# Recognition of a mixed polar and apolar strand surface by a nanobody

A protein surface that mixes charged and hydrophobic side chains poses a problem of compromise: a binder must cover the apolar patches without leaving nearby charges stripped of water and unpaired. The site in this case, formed by strands and loops of a DUF2914 domain-containing protein from Acidobacteriota, set leucine, valine and tryptophan among acidic and basic residues.

The target sequence was: MTALFLGLLAACRGVPARPAAVPPEARWGGEGRRGVFLKVEGHQGTLWQLHVWDRDGRLLGSGPFRLRGFAKAAIVPEEVLAWENGALQLKDGTWLVPEAPAPERP

The starting binder, a nanobody (VHH), was: QVQLVESGGGSVQAGGSLRLSCAASGSTSGILQMGWYRQAPGKQRELVAAILSSGITNYADFVKGRFTISRDNAKNTVYLQMNSLKPEDTAVYYCKADARGRRDRTEIYDYWGQGTQVTVSS

The predicted pose of the binder on its target:
Amino acid sequence: MTALFLGLLAACRGVPARPAAVPPEARWGGEGRRGVFLKVEGHQGTLWQLHVWDRDGRLLGSGPFRLRGFAKAAIVPEEVLAWENGALQLKDGTWLVPEAPAPERP
Amino acid sequence: QVQLVESGGGSVQAGGSLRLSCAASGSTSGILQMGWYRQAPGKQRELVAAILSSGITNYADFVKGRFTISRDNAKNTVYLQMNSLKPEDTAVYYCKADARGRRDRTEIYDYWGQGTQVTVSS
Repeated sequence: MTALFLGLLAACRGVPARPAAVPPEARWGGEGRRGVFLKVEGHQGTLWQLHVWDRDGRLLGSGPFRLRGFAKAAIVPEEVLAWENGALQLKDGTWLVPEAPAPERP
Repeated sequence: QVQLVESGGGSVQAGGSLRLSCAASGSTSGILQMGWYRQAPGKQRELVAAILSSGITNYADFVKGRFTISRDNAKNTVYLQMNSLKPEDTAVYYCKADARGRRDRTEIYDYWGQGTQVTVSS
């Protein structure tokens, strides 16, 4: 009862319960249906290694993302505005678009 | 391929209001999002407000409920209603649009308007 009740309170505050598919390192950002669980692995320049799940635990994107807009040293889930148009939108007006890996030589 | 024309800037006393407009023309069907940025002398350009294709709005913290972005899809125009203006809001305000390429939809371009001056005197 207590553990279930606490889980319901977290969901009522706009942070959804963590689906089993989402690792504990991924943290919620944004609001409502367009919010995401976000895990940031790192970056080199404007190329960021991210993992992004929706509130239901479906993987929206994984791997390299290209940062557009201003340079950033860090991305934290609190900066997330929304997932829209296949991209991660941030509150400062920057955004990240999945980037296909460079083709390997045959 | 997208042209943006701002209007509605001018001078106003502190506490006053202005309404900025940004009309988009050209290949507007690929527009993903539009917004307003501002740049004061000696400062970098910063986000003021944006509206996504879904209608989600985003406001900089300094707006604090004083400004409202809206969109008229029939006119391809976004508006910035600016209320309770402060001298600190004095800047050139720029409209920006992000749009996909017509042929290669993986290409994304940004377009800027010419800017419109807003001056708020005490």

Binding was never measured, and every structure and outcome described here is a computed prediction. Residues are numbered sequentially along each chain, without an antibody numbering scheme. Each round made one replacement in the best binder so far, called the reference.

## CDR2 beside the target's Leu81

Round 1 made the replacement Ile56Ser in the binder's CDR2, where isoleucine had rested against the target's Arg34 and Leu81. The variant ranked far lower than the starting design. It could not be placed on the target with confidence, which suggests that the small, polar serine was a poor substitute for hydrocarbon contact.

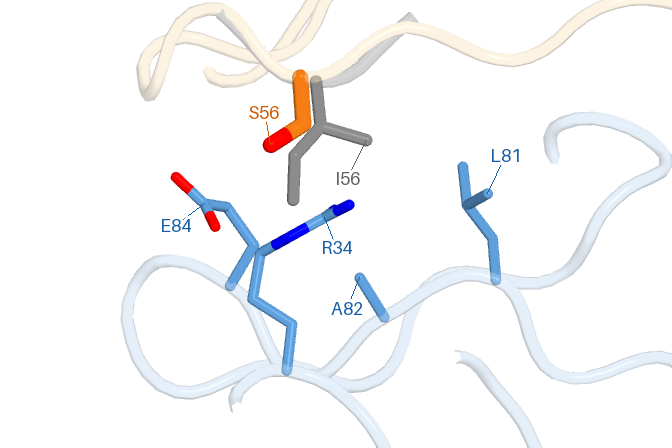
Ile56Ser is shown near Arg34 and Leu81, with the old side chain gray, the new one orange and target residues blue. These views use one predicted model apiece and draw its polar contacts as dashes; the discussion ignores those that don't recur across predictions.

The binder's Asn58 touched the target's Leu81 and Lys91 and formed a hydrogen bond to the Lys91 backbone. Asn58Trp, in round 2, brought a large predicted loss. No reliable binding mode emerged, perhaps because the indole was too bulky to approach that backbone as the amide had.

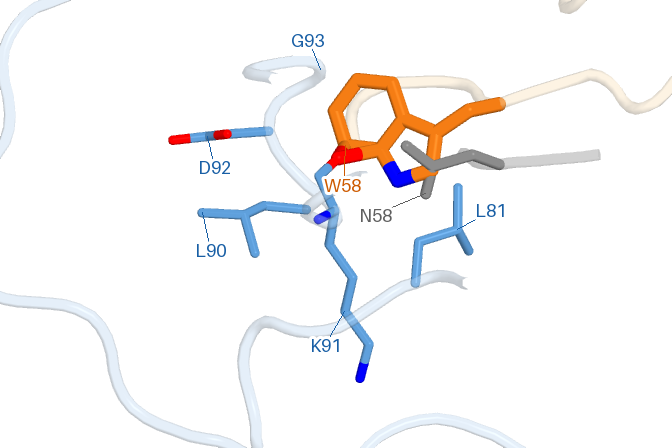
Asn58Trp is shown with the target's Leu81, Lys91 and Asp92.

Round 3 exchanged the same hydrogen-bonding amide for a carboxylate, Asn58Asp. This scored far below the reference, and its placement was uncertain. Aspartate keeps the shape of asparagine, but its charged side chain cannot donate a hydrogen bond, a plausible handicap beside a backbone carbonyl.

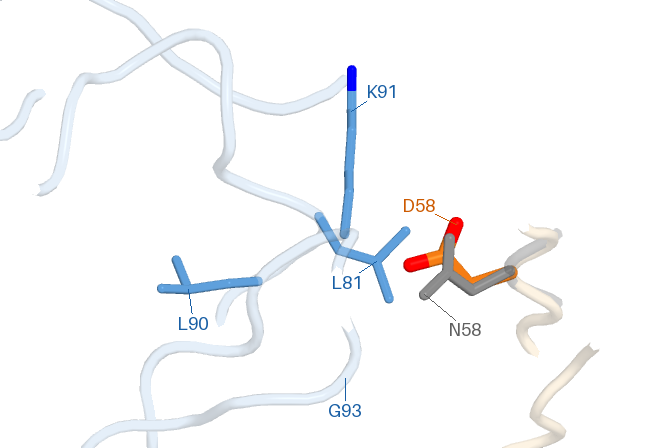
Asn58Asp is overlaid on the reference pose near the target's Leu81 and Lys91.

## CDR3 and CDR1 around the target's Trp95

In round 4, Ile108Arg altered a CDR3 residue that lay against the target's Arg68, Trp95 and Val97. The variant was expected to be a much weaker binder, and no dependable complex was obtained. A positive charge probably suited neither the apolar patch nor the neighbouring Arg68.

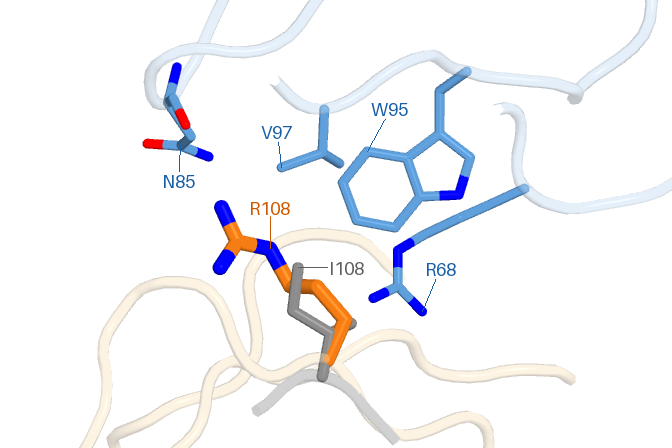
Ile108Arg is overlaid on the reference pose beside the target's Arg68, Trp95 and Val97.

Gln33 of the binder's CDR1, hydrogen-bonded to the target's Gln89, underwent the replacement Gln33Pro in round 5. A large predicted loss followed, with no well-defined binding geometry. Proline restricts the main chain and lacks an amide hydrogen, so it may have distorted this part of the binder.

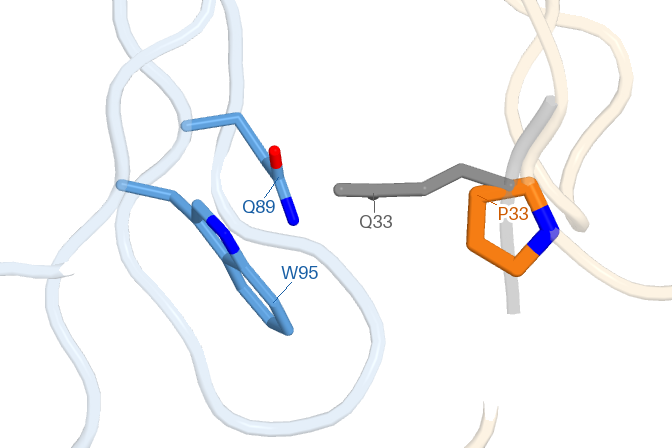
Gln33Pro is overlaid on the reference pose with the target's Gln89 and Trp95.

## CDR2 from the target's Lys91 to Glu84

Round 6 returned to the binder's contact with the target's Leu81 and Lys91, this time with Asn58Met. The design ranked far lower and had no trustworthy pose. Methionine offered apolar surface, but its length and lack of a side-chain donor presumably counted against it.

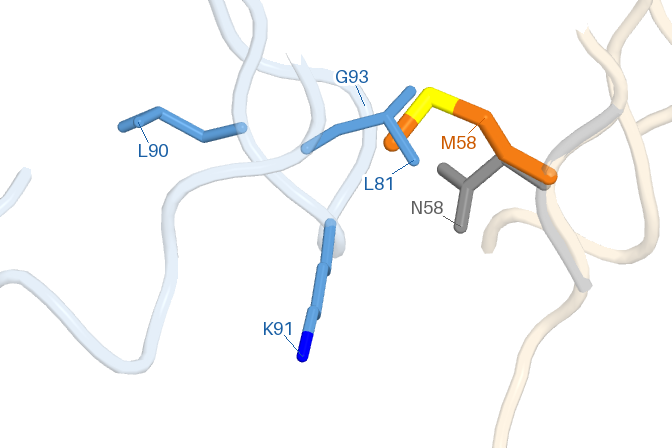
Asn58Met is overlaid on the reference pose by the target's Leu81 and Lys91.

The binder's Leu52 lay against the target's Glu84 and Gln89, and round 7 introduced Leu52Arg. The result scored far below the reference, with its orientation unresolved. Although arginine can pair with glutamate, this position may have had no room for a long, charged side chain.

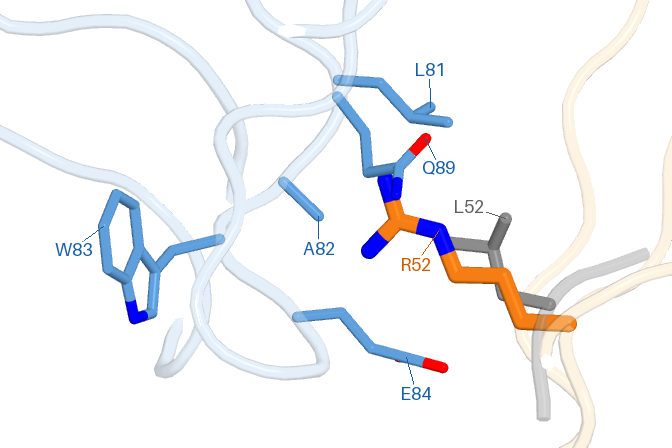
Leu52Arg is overlaid on the reference pose among the target's Leu81, Glu84 and Gln89.

Round 8 tested Ser54Asp at a binder serine that hydrogen-bonded to the target's Glu84 through both backbone and side chain. The predicted loss was large, and the variant found no convincing position. The likely cause was the exchange of a hydroxyl donor for a carboxylate that would repel Glu84.

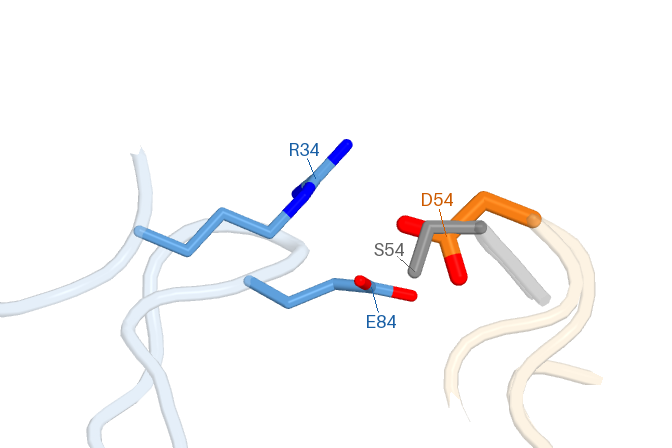
Ser54Asp is overlaid on the reference pose near the target's Arg34 and Glu84.

## CDR1 facing the target's Gln89 and Asn85

In round 9, Gln33Ser shortened the binder side chain that hydrogen-bonded to the target's Gln89. The variant ranked far higher than the starting design and became the reference.

Ser33 only grazed the target's Gln89 and Trp95, and the nanobody shifted. The binder's Leu52 traded contact with Gln89 for the target's Leu81, its Asp98 gained a hydrogen bond to Trp95, and its Arg105 reached the target's Glu104. Meanwhile the binder's Ser53 lost a hydrogen bond to the target's Asn85, and its Asn58 stopped packing against Lys91 while keeping the bond to that target residue's backbone. The smaller side chain seems to have helped indirectly, by letting neighbouring residues settle differently.

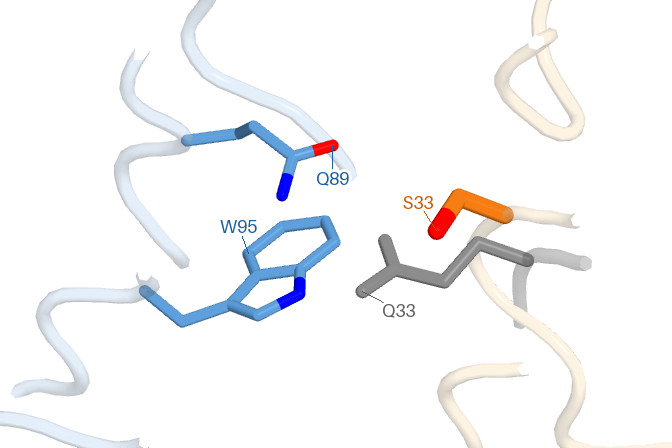
Gln33Ser is shown with the target's Gln89 and Trp95.

With Ser33 carried forward, round 10 applied Leu32Arg to the adjacent binder residue, which contacted the target's Asn85 and Trp95. A much weaker binder was predicted, and no clear docking arrangement remained. Leucine had probably provided apolar cover for the indole that arginine could not reproduce.

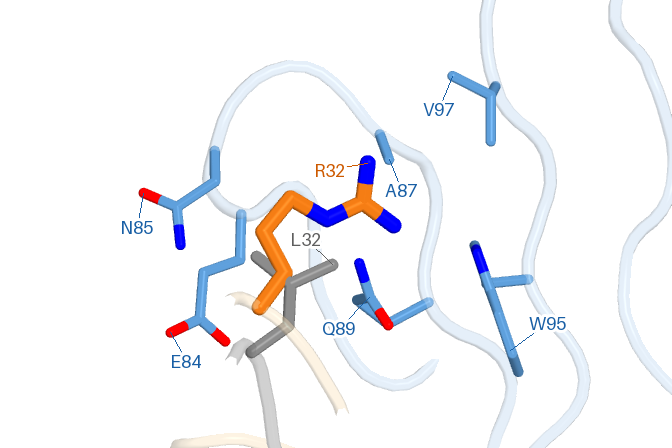
Leu32Arg is shown among the target's Glu84, Asn85 and Trp95.

## CDR2 across the target's Glu84 and Leu81

The binder's Ser53 hydrogen-bonded to the target's Glu84 through its hydroxyl and its backbone. Ser53Leu, in round 11, scored above the reference and was carried forward with Ser33. Leu53 retained only the backbone bond, and the contact between the binder's Arg105 and the target's Glu104 disappeared. These contacts do not explain the gain, although they suggest that the hydroxyl was dispensable.

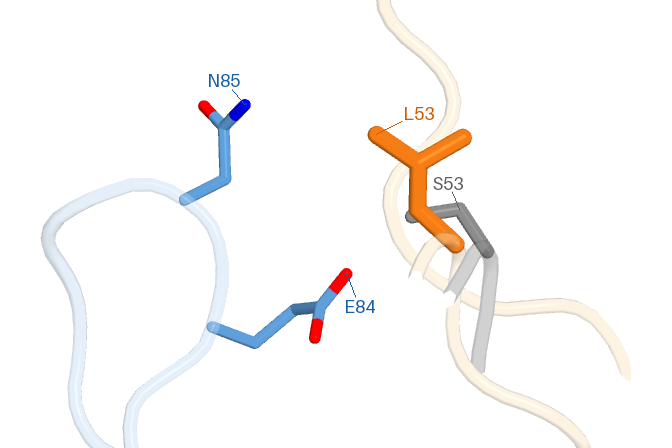
Ser53Leu is shown beside the target's Glu84 and Asn85.

Round 12 made Leu52Val, where the binder's leucine now spanned the target's Leu81 and Glu84. This ranked far lower than the new reference. Valine still touched Glu84 but no longer reached Leu81, and the binder's Leu53 merely rested against Glu84, having lost its backbone hydrogen bond. A side chain shorter by one carbon apparently disturbed both packing and the adjoining polar contact.

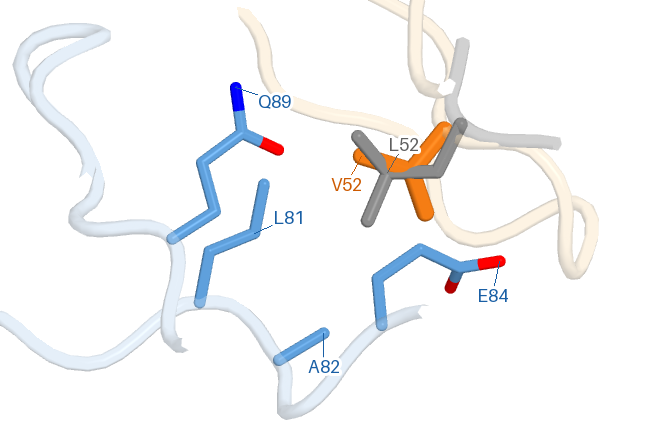
Leu52Val is shown with the target's Leu81, Glu84 and Gln89.

Leu52Asp, in round 13, placed an acid at the same contact with the target's Leu81 and Glu84. It produced a large predicted loss and no credible pose. A carboxylate would be expected both to cover Leu81 poorly and to repel Glu84.

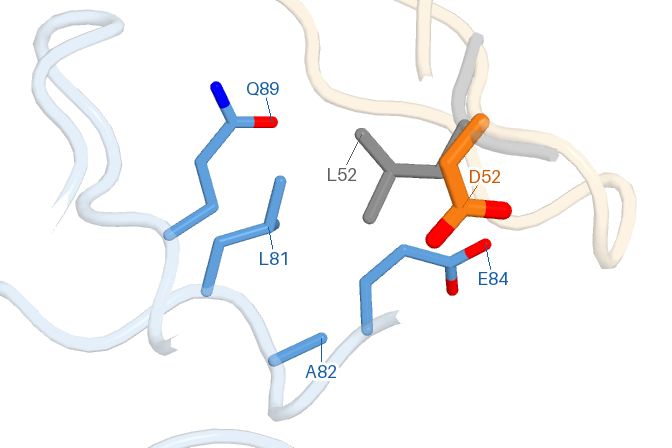
Leu52Asp is overlaid on the reference pose near the target's Leu81 and Glu84.

Round 14 examined Asn58Ser, at the binder residue that touched the target's Leu81 and bonded to its Lys91 backbone. The variant scored below the reference. Serine kept both interactions, and the binder's framework Leu47 gained contact with the target's Asp92, so the contacts leave the loss unexplained. The shorter donor may simply have fitted less well.

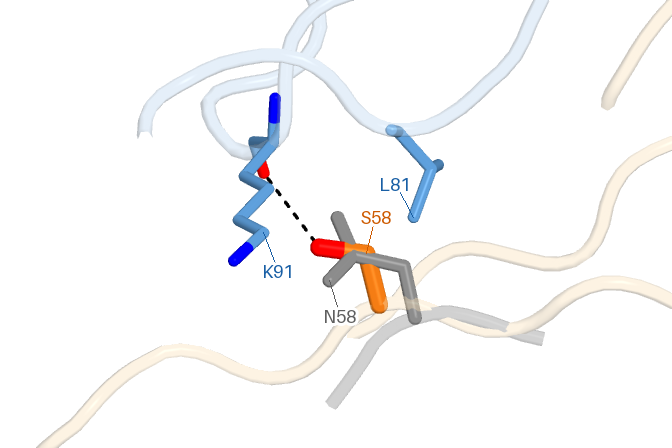
Asn58Ser is shown with the target's Leu81 and Lys91.

In round 15, Ser54Asp was made in the current reference, whose serine touched the target's Arg34 as well as hydrogen-bonding to Glu84. The design ranked far lower and could not be docked reliably. Any attraction to Arg34 was presumably outweighed by repulsion from Glu84 and loss of the hydroxyl.

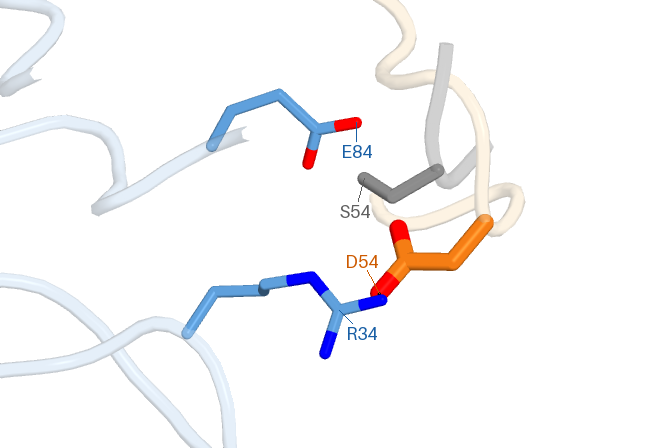
Ser54Asp is shown with the target's Arg34 and Glu84.

Round 16 introduced Leu52Phe, putting an aromatic ring where the binder's leucine met the target's Leu81 and Glu84. The variant was expected to be a far weaker binder, and its position on the target was undetermined. Taken with the valine, arginine and aspartate results, this suggested that leucine's size and shape mattered along with its hydrophobicity.

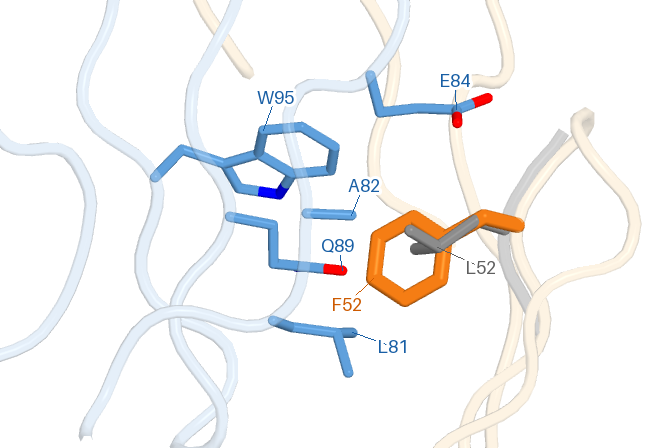
Leu52Phe is overlaid on the reference pose among the target's Leu81, Glu84 and Gln89.

## The interface as a whole

The best design was Gln33Ser/Ser53Leu, which ranked far higher than the start and had a predicted interface of moderate confidence.

Its sequence was: QVQLVESGGGSVQAGGSLRLSCAASGSTSGILSMGWYRQAPGKQRELVAAILLSGITNYADFVKGRFTISRDNAKNTVYLQMNSLKPEDTAVYYCKADARGRRDRTEIYDYWGQGTQVTVSS

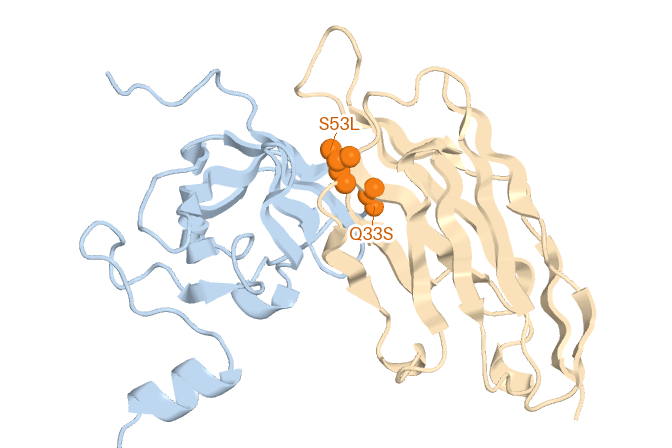
The final complex is shown with the target pale blue, the binder pale orange and the side chains of Gln33Ser/Ser53Leu as orange spheres.

The predictions favored aliphatic cover for the target's hydrophobic patches: the binder's Leu52 and Ile56 on Leu81, and its Leu32 and Ile108 on Trp95, with Ile108 also reaching the target's Val97. Around these lay the polar contacts. The target's Glu84 engaged the binder's Ser54 and the backbone of its Leu53, while the target's Lys91 backbone was best served by a compact, neutral donor at binder position 58, preferably asparagine. In CDR3, Asp98 bonded to the target's Trp95, Arg100 to its Asn85 backbone, and Thr106 and Glu107 to its Arg68 by a backbone hydrogen bond and a salt bridge respectively, although none of these binder residues was varied.

The models disfavored arginine at binder positions 32, 52 and 108, aspartate at 52, 54 and 58, serine at 56, proline at 33 and large side chains at 58. They favored a small serine at 33, leucine over serine at 53, and leucine over even its apolar relatives valine and phenylalanine at 52.